The target is a GIY-YIG nuclease family protein from Archaea.

Target sequence: MGDYSIYYITRGPVRGSCEHRHRTIGYAYHCLRHDIESAEKEGTFSDRRIYAVANGRERELLEHEILELDSARRDSLNREILKQDKKRLTGSNKR

Starting antibody Fv, with each chain numbered sequentially: VH: QVQLVQSGAEVKKPGASVKVSCKASGYNFAKSSLHWVRQAPGQRLEWMGDIYIGKDKTGYNQKFKGRVTITRDTSASTAYMELSSLRSEDTAVYYCARQFYNSAGSWGQGTLVTVSS VL: DIVMTQSPLSLPVTPGEPASISCRSRQSLEDIYGRKFLAWYLQKPGQSPQLLIYKISNRASGVPDRFSGSGSGTDFTLKISRVEAEDVGVYYCFQNFVGRSTFGGGTKLEIK

Predicted structure:
Amino acid sequence: MGDYSIYYITRGPVRGSCEHRHRTIGYAYHCLRHDIESAEKEGTFSDRRIYAVANGRERELLEHEILELDSARRDSLNREILKQDKKRLTGSNKR
Amino acid sequence: QVQLVQSGAEVKKPGASVKVSCKASGYNFAKSSLHWVRQAPGQRLEWMGDIYIGKDKTGYNQKFKGRVTITRDTSASTAYMELSSLRSEDTAVYYCARQFYNSAGSWGQGTLVTVSS
Amino acid sequence: DIVMTQSPLSLPVTPGEPASISCRSRQSLEDIYGRKFLAWYLQKPGQSPQLLIYKISNRASGVPDRFSGSGSGTDFTLKISRVEAEDVGVYYCFQNFVGRSTFGGGTKLEIK
């Protein structure tokens, strides 16, 4: 039996690789979000995707990894919603 | 402030080639993509292809594969679209457009190419 | 190729009334990372196309707020709350997903 290792990367044809080896999908998603935000500040977009690297070979995400990604994405959206609600409550508390 | 200025109108005979230029200003040309789109008289917009300028990576609509070549000169902030083996149905206005987020944002003024016998 | 189907093809509207234009794609224009790849353009008579909406619902700079975009997945709508004479032209939906862009067939908005 050989060694088994999995890490995650972000890469795209235009934006290139993040040059990090992420231990979880959540960390890889955070890295991807940062590149998306950076690209939008420049008026363009990020073409990066998340890939798994298993035993030195790059592959697409498996179903359970996609579910983990969806969870990370949902957490990010909920954080933004809470920020918007906090702003409204702050504005509406004036008397 | 973003400007895309295209070369002037052209009249060509069938079988010839045409090369339309698109000079960009007001943004970081080397870190963006540029689209080429055409519109025949009275017809819908038709995407021809694009180029990721900094990597010189092109994508083409299969309809035009083999006849369209998209290139750039980064030092001149200029992109080019060359269409070969022209036919009368290639008579159209040809546009360049700058990538903006996940879309084509600023557009050039268009270049009329007329193909007639 | 992602086929983009617009409806209606022609839309006569009385000035001051609302208008709604539909665009349907054969596959989702939102990826698993939440990126959105749907835009709307207006081409006024004799002019270059102009960007109205990007990322499904974001208005481009200078676009009046009577224009709004909505939708998700494969179904998208452009709405004009009160049509003005200057809104005449052909409206196109556009996708830039998976490295090959396509336009919808267009919807011609006309004043009655």
């Amino acid at each position: 039996m050989g060694d088994y290792s999995i890490y995650y990367i972000t890469r795209g044809p235009v934006r290139g690789s993040c040059e990090h080896r992420h231990r979880t999908i959540g960390y890889a998603y955070h890295c991807l979000r940062h590149d998306i935000e950076s690209a939008e500040k420049e008026g363009t977009f990020s073409d990066r995707r998340i890939y798994a690297v298993a035993n030195g070979r790059e592959r697409e995400l498996l179903e359970h990894e996609i579910l983990e990604l969806d969870s990370a994405r949902r957490d990010s959206l909920n954080r933004e919603i809470l920020k918007q609600d906090k702003k409204r409550l702050t504005g509406s508390n004036k008397r | 402030q973003v400007q895309l200025v295209q070369s002037g109108a052209e009249v060509k005979k069938p079988g010839a080639s045409v090369k339309v230029s698109c000079k960009a200003s007001g943004y970081n040309f080397a870190k963006s993509s540029l689209h080429w789109v055409r519109q025949a008289p009275g017809q819908r917009l038709e995407w021809m292809g694009d180029i990721y300028i900094g990597k010189d990576k092109t994508g083409y609509n299969q309809k035009f594969k083999g006849r369209v070549t998209i290139t750039r000169d980064t030092s001149a902030s200029t992109a080019y679209m060359e269409l070969s083996s022209l036919r009368s149905e290639d008579t159209a206005v040809y546009y360049c457009a700058r990538q903006f987020y996940n879309s084509a944002g600023s557009w050039g003024q268009g270049t009329l190419v007329t193909v007639s016998s | 190729d992602i086929v983009m189907t617009q409806s209606p093809l022609s839309l006569p509207v009385t000035p001051g009334e609302p208008a709604s234009i539909s665009c349907r794609s054969r596959q989702s224009l939102e990826d698993i990372y939440g990126r959105k790849f749907l835009a709307w353009y207006l081409q006024k008579p004799g002019q270059s196309p102009q960007l109205l909406i990007y990322k499904i619902s974001n208005r481009a700079s200078g676009v009046p707020d009577r224009f709004s975009g909505s939708g998700s997945g494969t179904d998208f709508t452009l709405k004009i709350s009160r049509v003005e004479a200057e809104d005449v032209g052909v409206y196109y939906c556009f996708q830039n997903f998976v490295g090959r862009s396509t336009f919808g067939g267009g919807t011609k908005l006309e004043i009655k």

All structures and binding effects described here are predicted by computation rather than measured in a laboratory.

What does light-chain I32->A do in CDR-L1?

Result: The design is a poorer predicted binder than the start. Isoleucine rests against the target's L69, and its backbone hydrogen-bonds to R73. With alanine there is no reliable pose, and a methyl group is probably too short to cover the leucine.

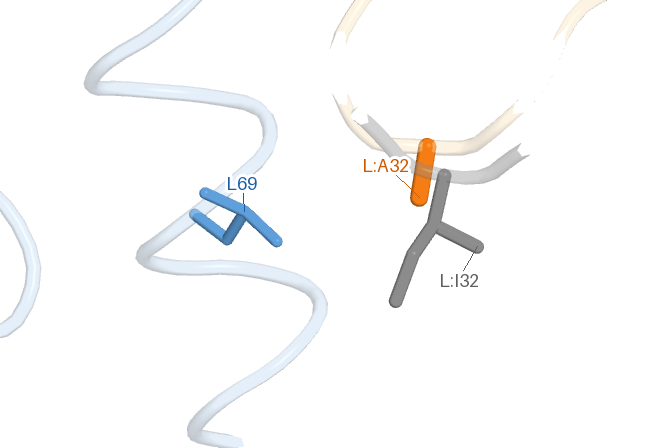
Light-chain I32->A beside target L69, with the old side chain gray, the new one orange and the target blue. Here and below, any dashes link polar atoms that lie close in one sampled model; the text counts only contacts that most of the models share.

How about heavy-chain N102->L + light-chain Y33->K?

Result: This is a much poorer predicted binder, with no dependable pose. The asparagine, in CDR-H3, touches target F45. The tyrosine, in CDR-L1, lies against target L32, R49, I50 and L69 and hydrogen-bonds to the I50 backbone. A charged lysine seems ill suited to that largely nonpolar patch, though either mutation could contribute.

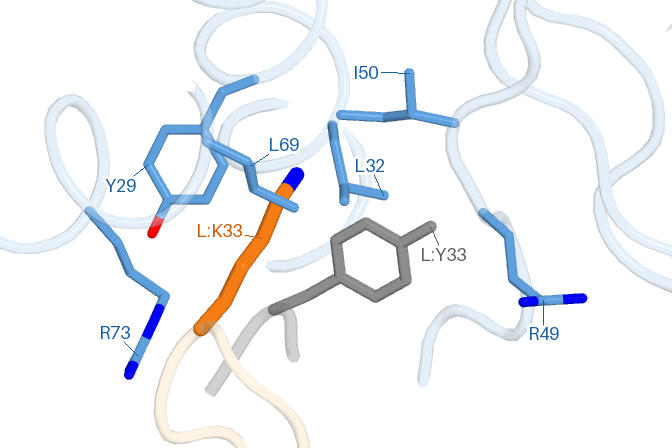
Light-chain Y33->K, overlaid on the earlier pose, near target L32, R49, I50 and L69.

Can CDR-H3 take shorter side chains, with heavy-chain Q99->N + N102->G?

Result: Predicted binding is about unchanged, and the start remains the running best. Both original residues contact target F45, whereas N99 meets T44 and G102 only grazes E40. Heavy-chain S33 takes over from Y101 in hydrogen-bonding to target G43 and also bonds to T44, while heavy-chain K31 reaches E42. Gains and losses appear to cancel.

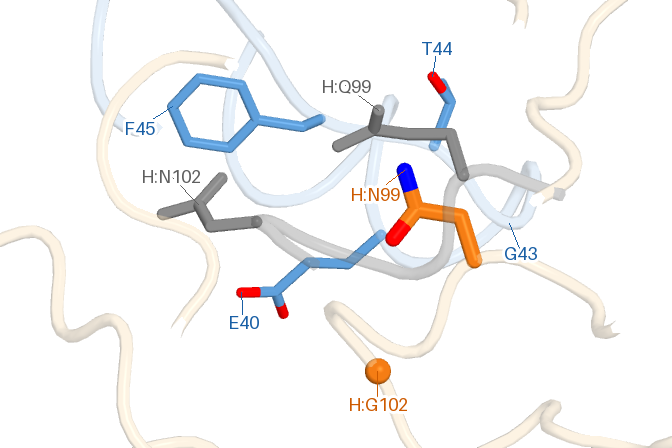
Heavy-chain Q99->N + N102->G with target E40, G43, T44 and F45.

What follows from heavy-chain K55->V + light-chain Y33->T?

Result: A much poorer predicted binder emerges, and its placement is uncertain. The CDR-H2 lysine only brushes target P13 and V14, so the tyrosine is the likelier loss. Threonine keeps a hydroxyl but lacks the ring's reach and breadth.

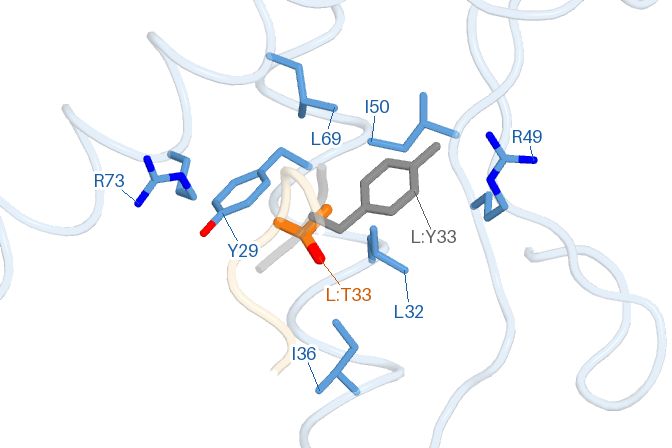
Light-chain Y33->T near target L32, R49, I50 and L69.

And heavy-chain K57->I + N102->W + light-chain Y33->Q?

Result: Again the design is a far poorer predicted binder without a settled pose. It alters a faint CDR-H2 contact with target P13, a contact with F45 and the tyrosine's whole patch. Glutamine can hydrogen-bond but offers little nonpolar surface, although the three effects cannot be separated.

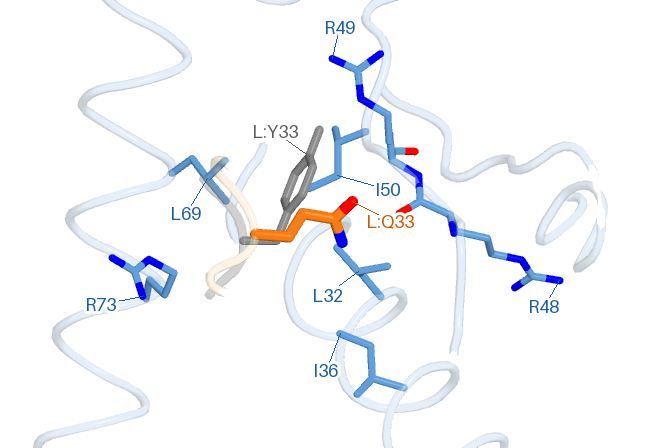
Light-chain Y33->Q, overlaid on the earlier pose, near target L32, I50 and L69.

What does heavy-chain Q99->Y do on its own?

Result: The design is a better predicted binder and becomes the running best. Glutamine touches target F45, while tyrosine spans T44 and F45. Heavy-chain S33 bonds to target G43 and T44, and K31 meets E42, as Y101 loses its G43 bond and N102 leaves F45. The N99 design makes those same gains without improving, which suggests that the ring's wider coverage matters.

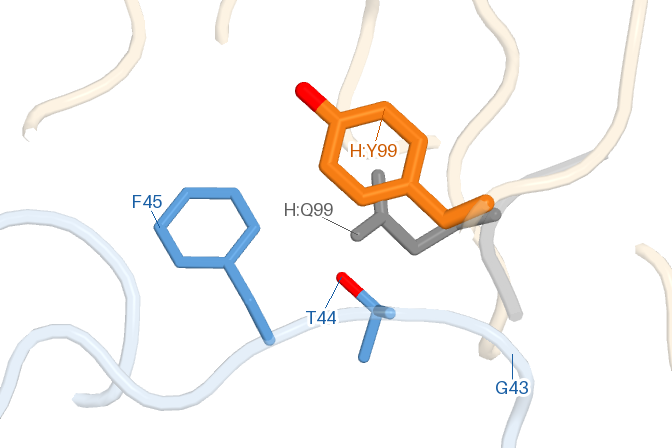
Heavy-chain Q99->Y with target G43, T44 and F45, the old binder overlaid on the new pose.

Does light-chain K55->R, one positive charge for another in CDR-L2, make a difference?

Result: It gives a poorer predicted binder. Both residues form a salt bridge with target E40, but only lysine also nestles against it. Arginine's broad tip may fit less well, and a new contact between heavy-chain Y101 and target F45 does not compensate.

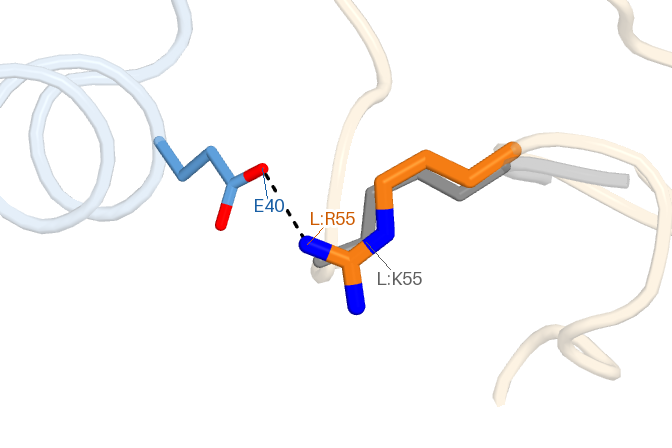
Light-chain K55->R beside target E40.

What about heavy-chain Y52->R in CDR-H2?

Result: The design is a far poorer predicted binder, with no trustworthy pose. Tyrosine leans on target V14 and T44 and hydrogen-bonds to R15. Arginine removes the ring and would put a positive charge near R15, and either change could be costly.

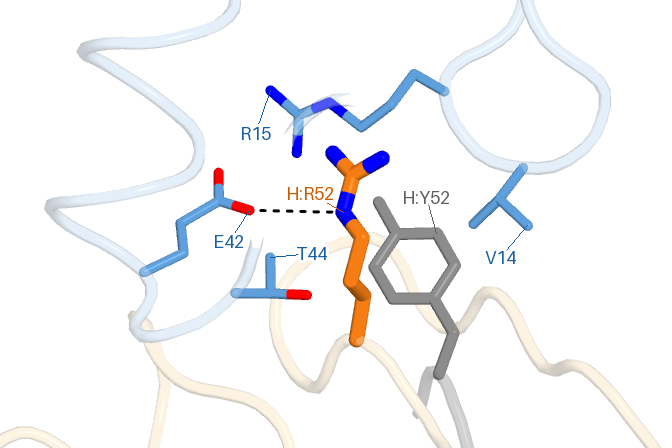
Heavy-chain Y52->R with target V14, R15, E42 and T44.

How does CDR-L1 respond to light-chain I32->P + Y33->N + R35->K?

Result: This one is a much poorer predicted binder and finds no clear pose. Besides the isoleucine and tyrosine contacts, it disturbs an arginine that lies on target I36 and hydrogen-bonds to the S46 and R48 backbones. Lysine lacks arginine's forked hydrogen-bonding tip, asparagine is small and polar, and proline may bend the loop. Any of them could be responsible.

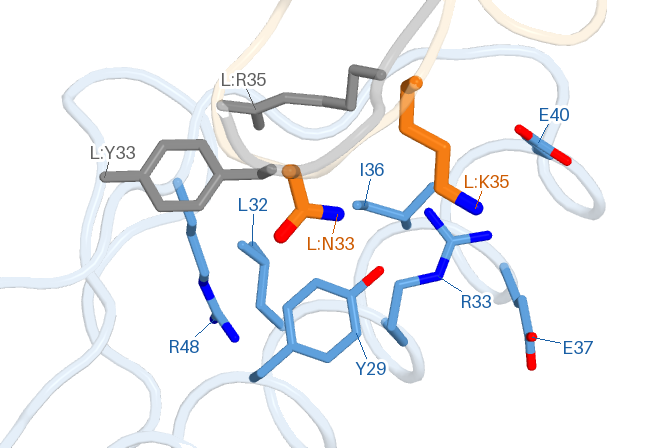
Light-chain Y33->N + R35->K, overlaid on the earlier pose, near target L32, I36 and R48.

What happens when two glycines gain side chains, in heavy-chain G54->D + light-chain G99->R?

Result: A better predicted binder takes over as the running best. Neither glycine has a steady target contact, nor does the new CDR-H2 aspartate, but the CDR-L3 arginine reaches target F45. Heavy-chain S33 also meets F45, while light-chain K55 loses its packing on E40. Arginine can lie favorably against an aromatic ring, though the gain belongs to the pair.

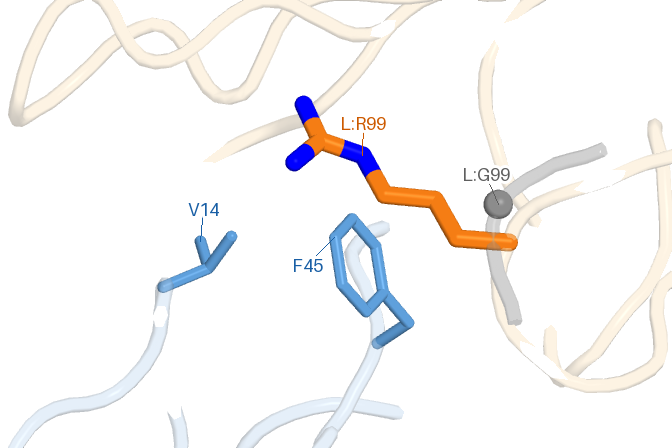
Light-chain G99->R with target V14 and F45.

What comes of heavy-chain L34->V + A104->L + light-chain S101->G?

Result: The design is a better predicted binder, and all three mutations join the running best. These positions, in CDR-H1, CDR-H3 and CDR-L3, make no steady target contact before or after, so the effect may come through loop shape. On the heavy chain, Y52 trades target R15 and T44 for a hydrogen bond to the F45 backbone, K55 settles on V14, Y99 adds G43, and S33 leaves F45.

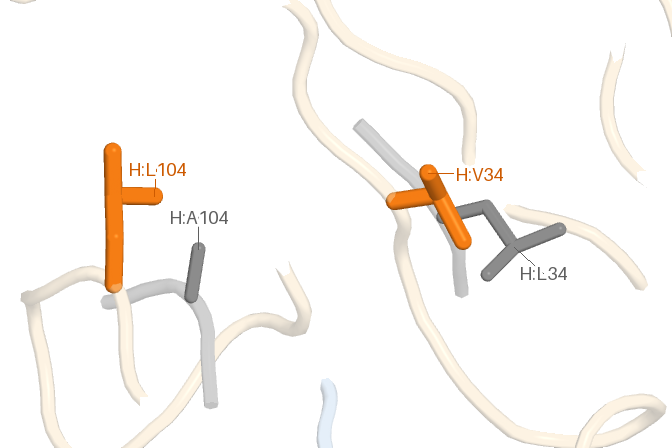
Heavy-chain L34->V + A104->L, with no target residue close enough to be drawn.

How does heavy-chain S32->V + Y99->F fare?

Result: It is a much poorer predicted binder. The CDR-H1 serine sits against target G43, whereas valine only skims T44. Phenylalanine keeps F45 but loses G43 and T44, and the heavy-chain S33 hydrogen bonds and K31 contact vanish too, outweighing small light-chain gains. The missing hydroxyl, the bulkier valine or both may unseat this target loop.

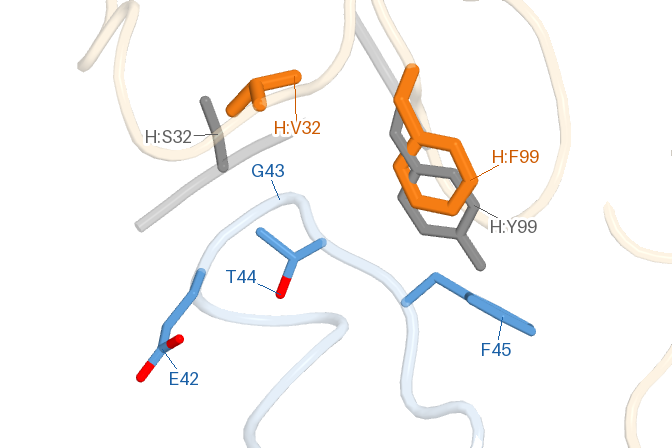
Heavy-chain S32->V + Y99->F with target E42, G43, T44 and F45.

What about three different rings, heavy-chain S33->H + Y99->H + light-chain Y33->W?

Result: Together they make a far poorer predicted binder. H99 retains the tyrosine's contacts, and W33 covers its old patch plus target L61. However, W33 loses the hydrogen bond to the target's I50 backbone, H33 loses the one to T44, and heavy-chain S32 leaves G43. Packing alone seems insufficient, though no single cause is isolated.

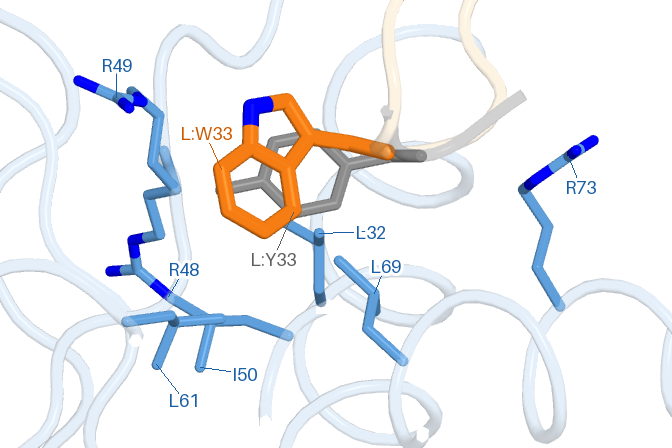
Light-chain Y33->W with target L32, R49, I50, L61 and L69.

Where does heavy-chain K31->Y + Y101->H + light-chain R35->W lead?

Result: The design is a much poorer predicted binder, and no pose is convincing. The heavy-chain residues contact target E42 and E40, respectively, while the arginine touches I36 and F45 and bonds to the S46 backbone. Removing a positive charge beside E42 may hurt, as may replacing a flexible hydrogen-bond donor with rigid tryptophan.

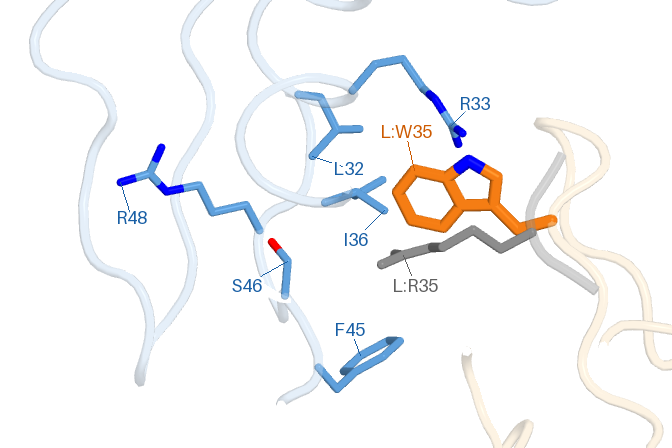
Light-chain R35->W, overlaid on the earlier pose, near target I36, F45 and S46.

What does light-chain Y33->V do alone?

Result: It yields a far poorer predicted binder. Valine touches target Y29, L32 and L69 but loses R49, I50 and the backbone hydrogen bond, and a new contact from light-chain I32 to target I66 cannot make up for them. This isolates the tyrosine's importance and suggests that being hydrophobic is not enough here.

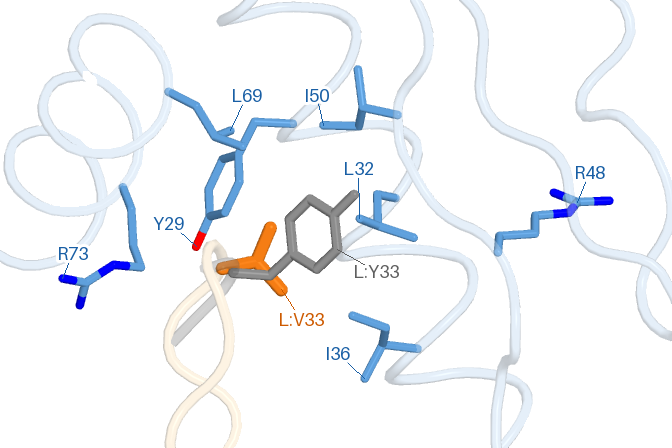
Light-chain Y33->V with target Y29, L32, I50 and L69.

And heavy-chain N28->K + K31->I in CDR-H1?

Result: This is a poorer predicted binder, in a different pose. Both original residues lie by target E42, N28 only marginally. Now I31 meets target R33 and E80, while K28 touches E80 and sits near the like charge of K83. Repulsion and the lost E42 contact may contribute, but the changed pose makes that uncertain.

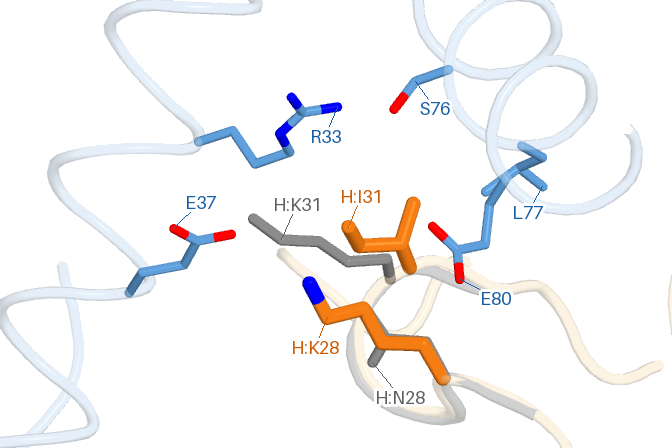
Heavy-chain N28->K + K31->I near target R33 and E80, the old binder overlaid on the new pose.

What does a flexible side chain do in heavy-chain Y99->M?

Result: The design is a poorer predicted binder. Methionine holds target F45 but gives up G43 and T44. Heavy-chain K31 and S32 lose their contacts and S33 its G43 bond, while gains at target F45, R48 and E40 fall short. Tyrosine's ring and hydroxyl probably help seat the whole loop.

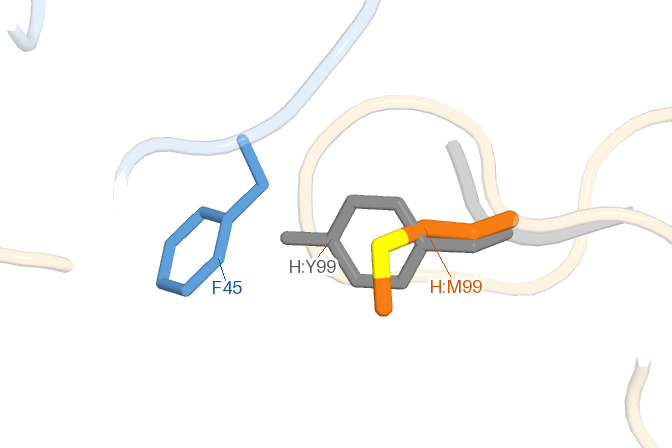
Heavy-chain Y99->M beside target F45, the old binder overlaid on the new pose.

The overall best carries heavy-chain L34->V + G54->D + Q99->Y + A104->L and light-chain G99->R + S101->G. It is a far better predicted binder than the start, with a confidently modelled interface.

Its sequence is: VH: QVQLVQSGAEVKKPGASVKVSCKASGYNFAKSSVHWVRQAPGQRLEWMGDIYIDKDKTGYNQKFKGRVTITRDTSASTAYMELSSLRSEDTAVYYCARYFYNSLGSWGQGTLVTVSS VL: DIVMTQSPLSLPVTPGEPASISCRSRQSLEDIYGRKFLAWYLQKPGQSPQLLIYKISNRASGVPDRFSGSGSGTDFTLKISRVEAEDVGVYYCFQNFVRRGTFGGGTKLEIK

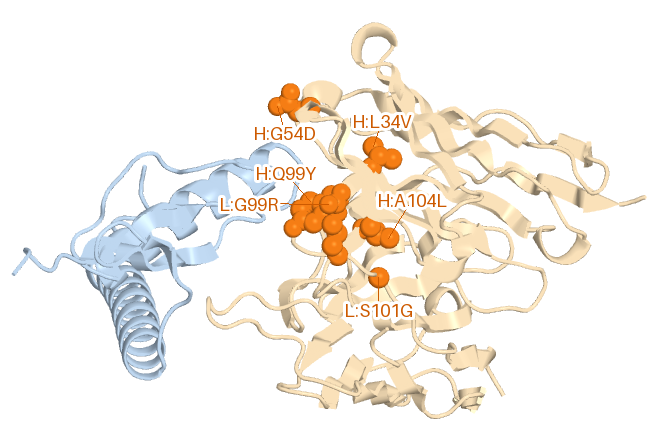
The final complex, with the target pale blue, the binder pale orange and side chains that differ from the start as orange spheres.

So what does this target want? The predictions favor tyrosine at light-chain 33, covering target L32, R49, I50 and L69 while hydrogen-bonding to the I50 backbone. Beside it, they favor light-chain I32 for nonpolar contact with L69 and R35 for reaching I36, F45 and the S46 backbone. Light-chain E30 pairs with target R73 and F37 meets F45, though neither is varied here.

Along the target's E42 to F45 loop, the predictions favor tyrosine at heavy-chain 99, supported by K31 and the small, polar S32 and S33. Heavy-chain Y52 covers target V14, and Y101 covers E40. Changes outside the direct contacts can also help, and light-chain R99 is retained although its F45 contact is not steady in the final model.

The predictions disfavor replacing light-chain Y33 or heavy-chain Y99, shrinking light-chain I32, and putting arginine at heavy-chain 52 or light-chain 55. Enlarging the two serines also looks risky, though that evidence comes only from combined mutations.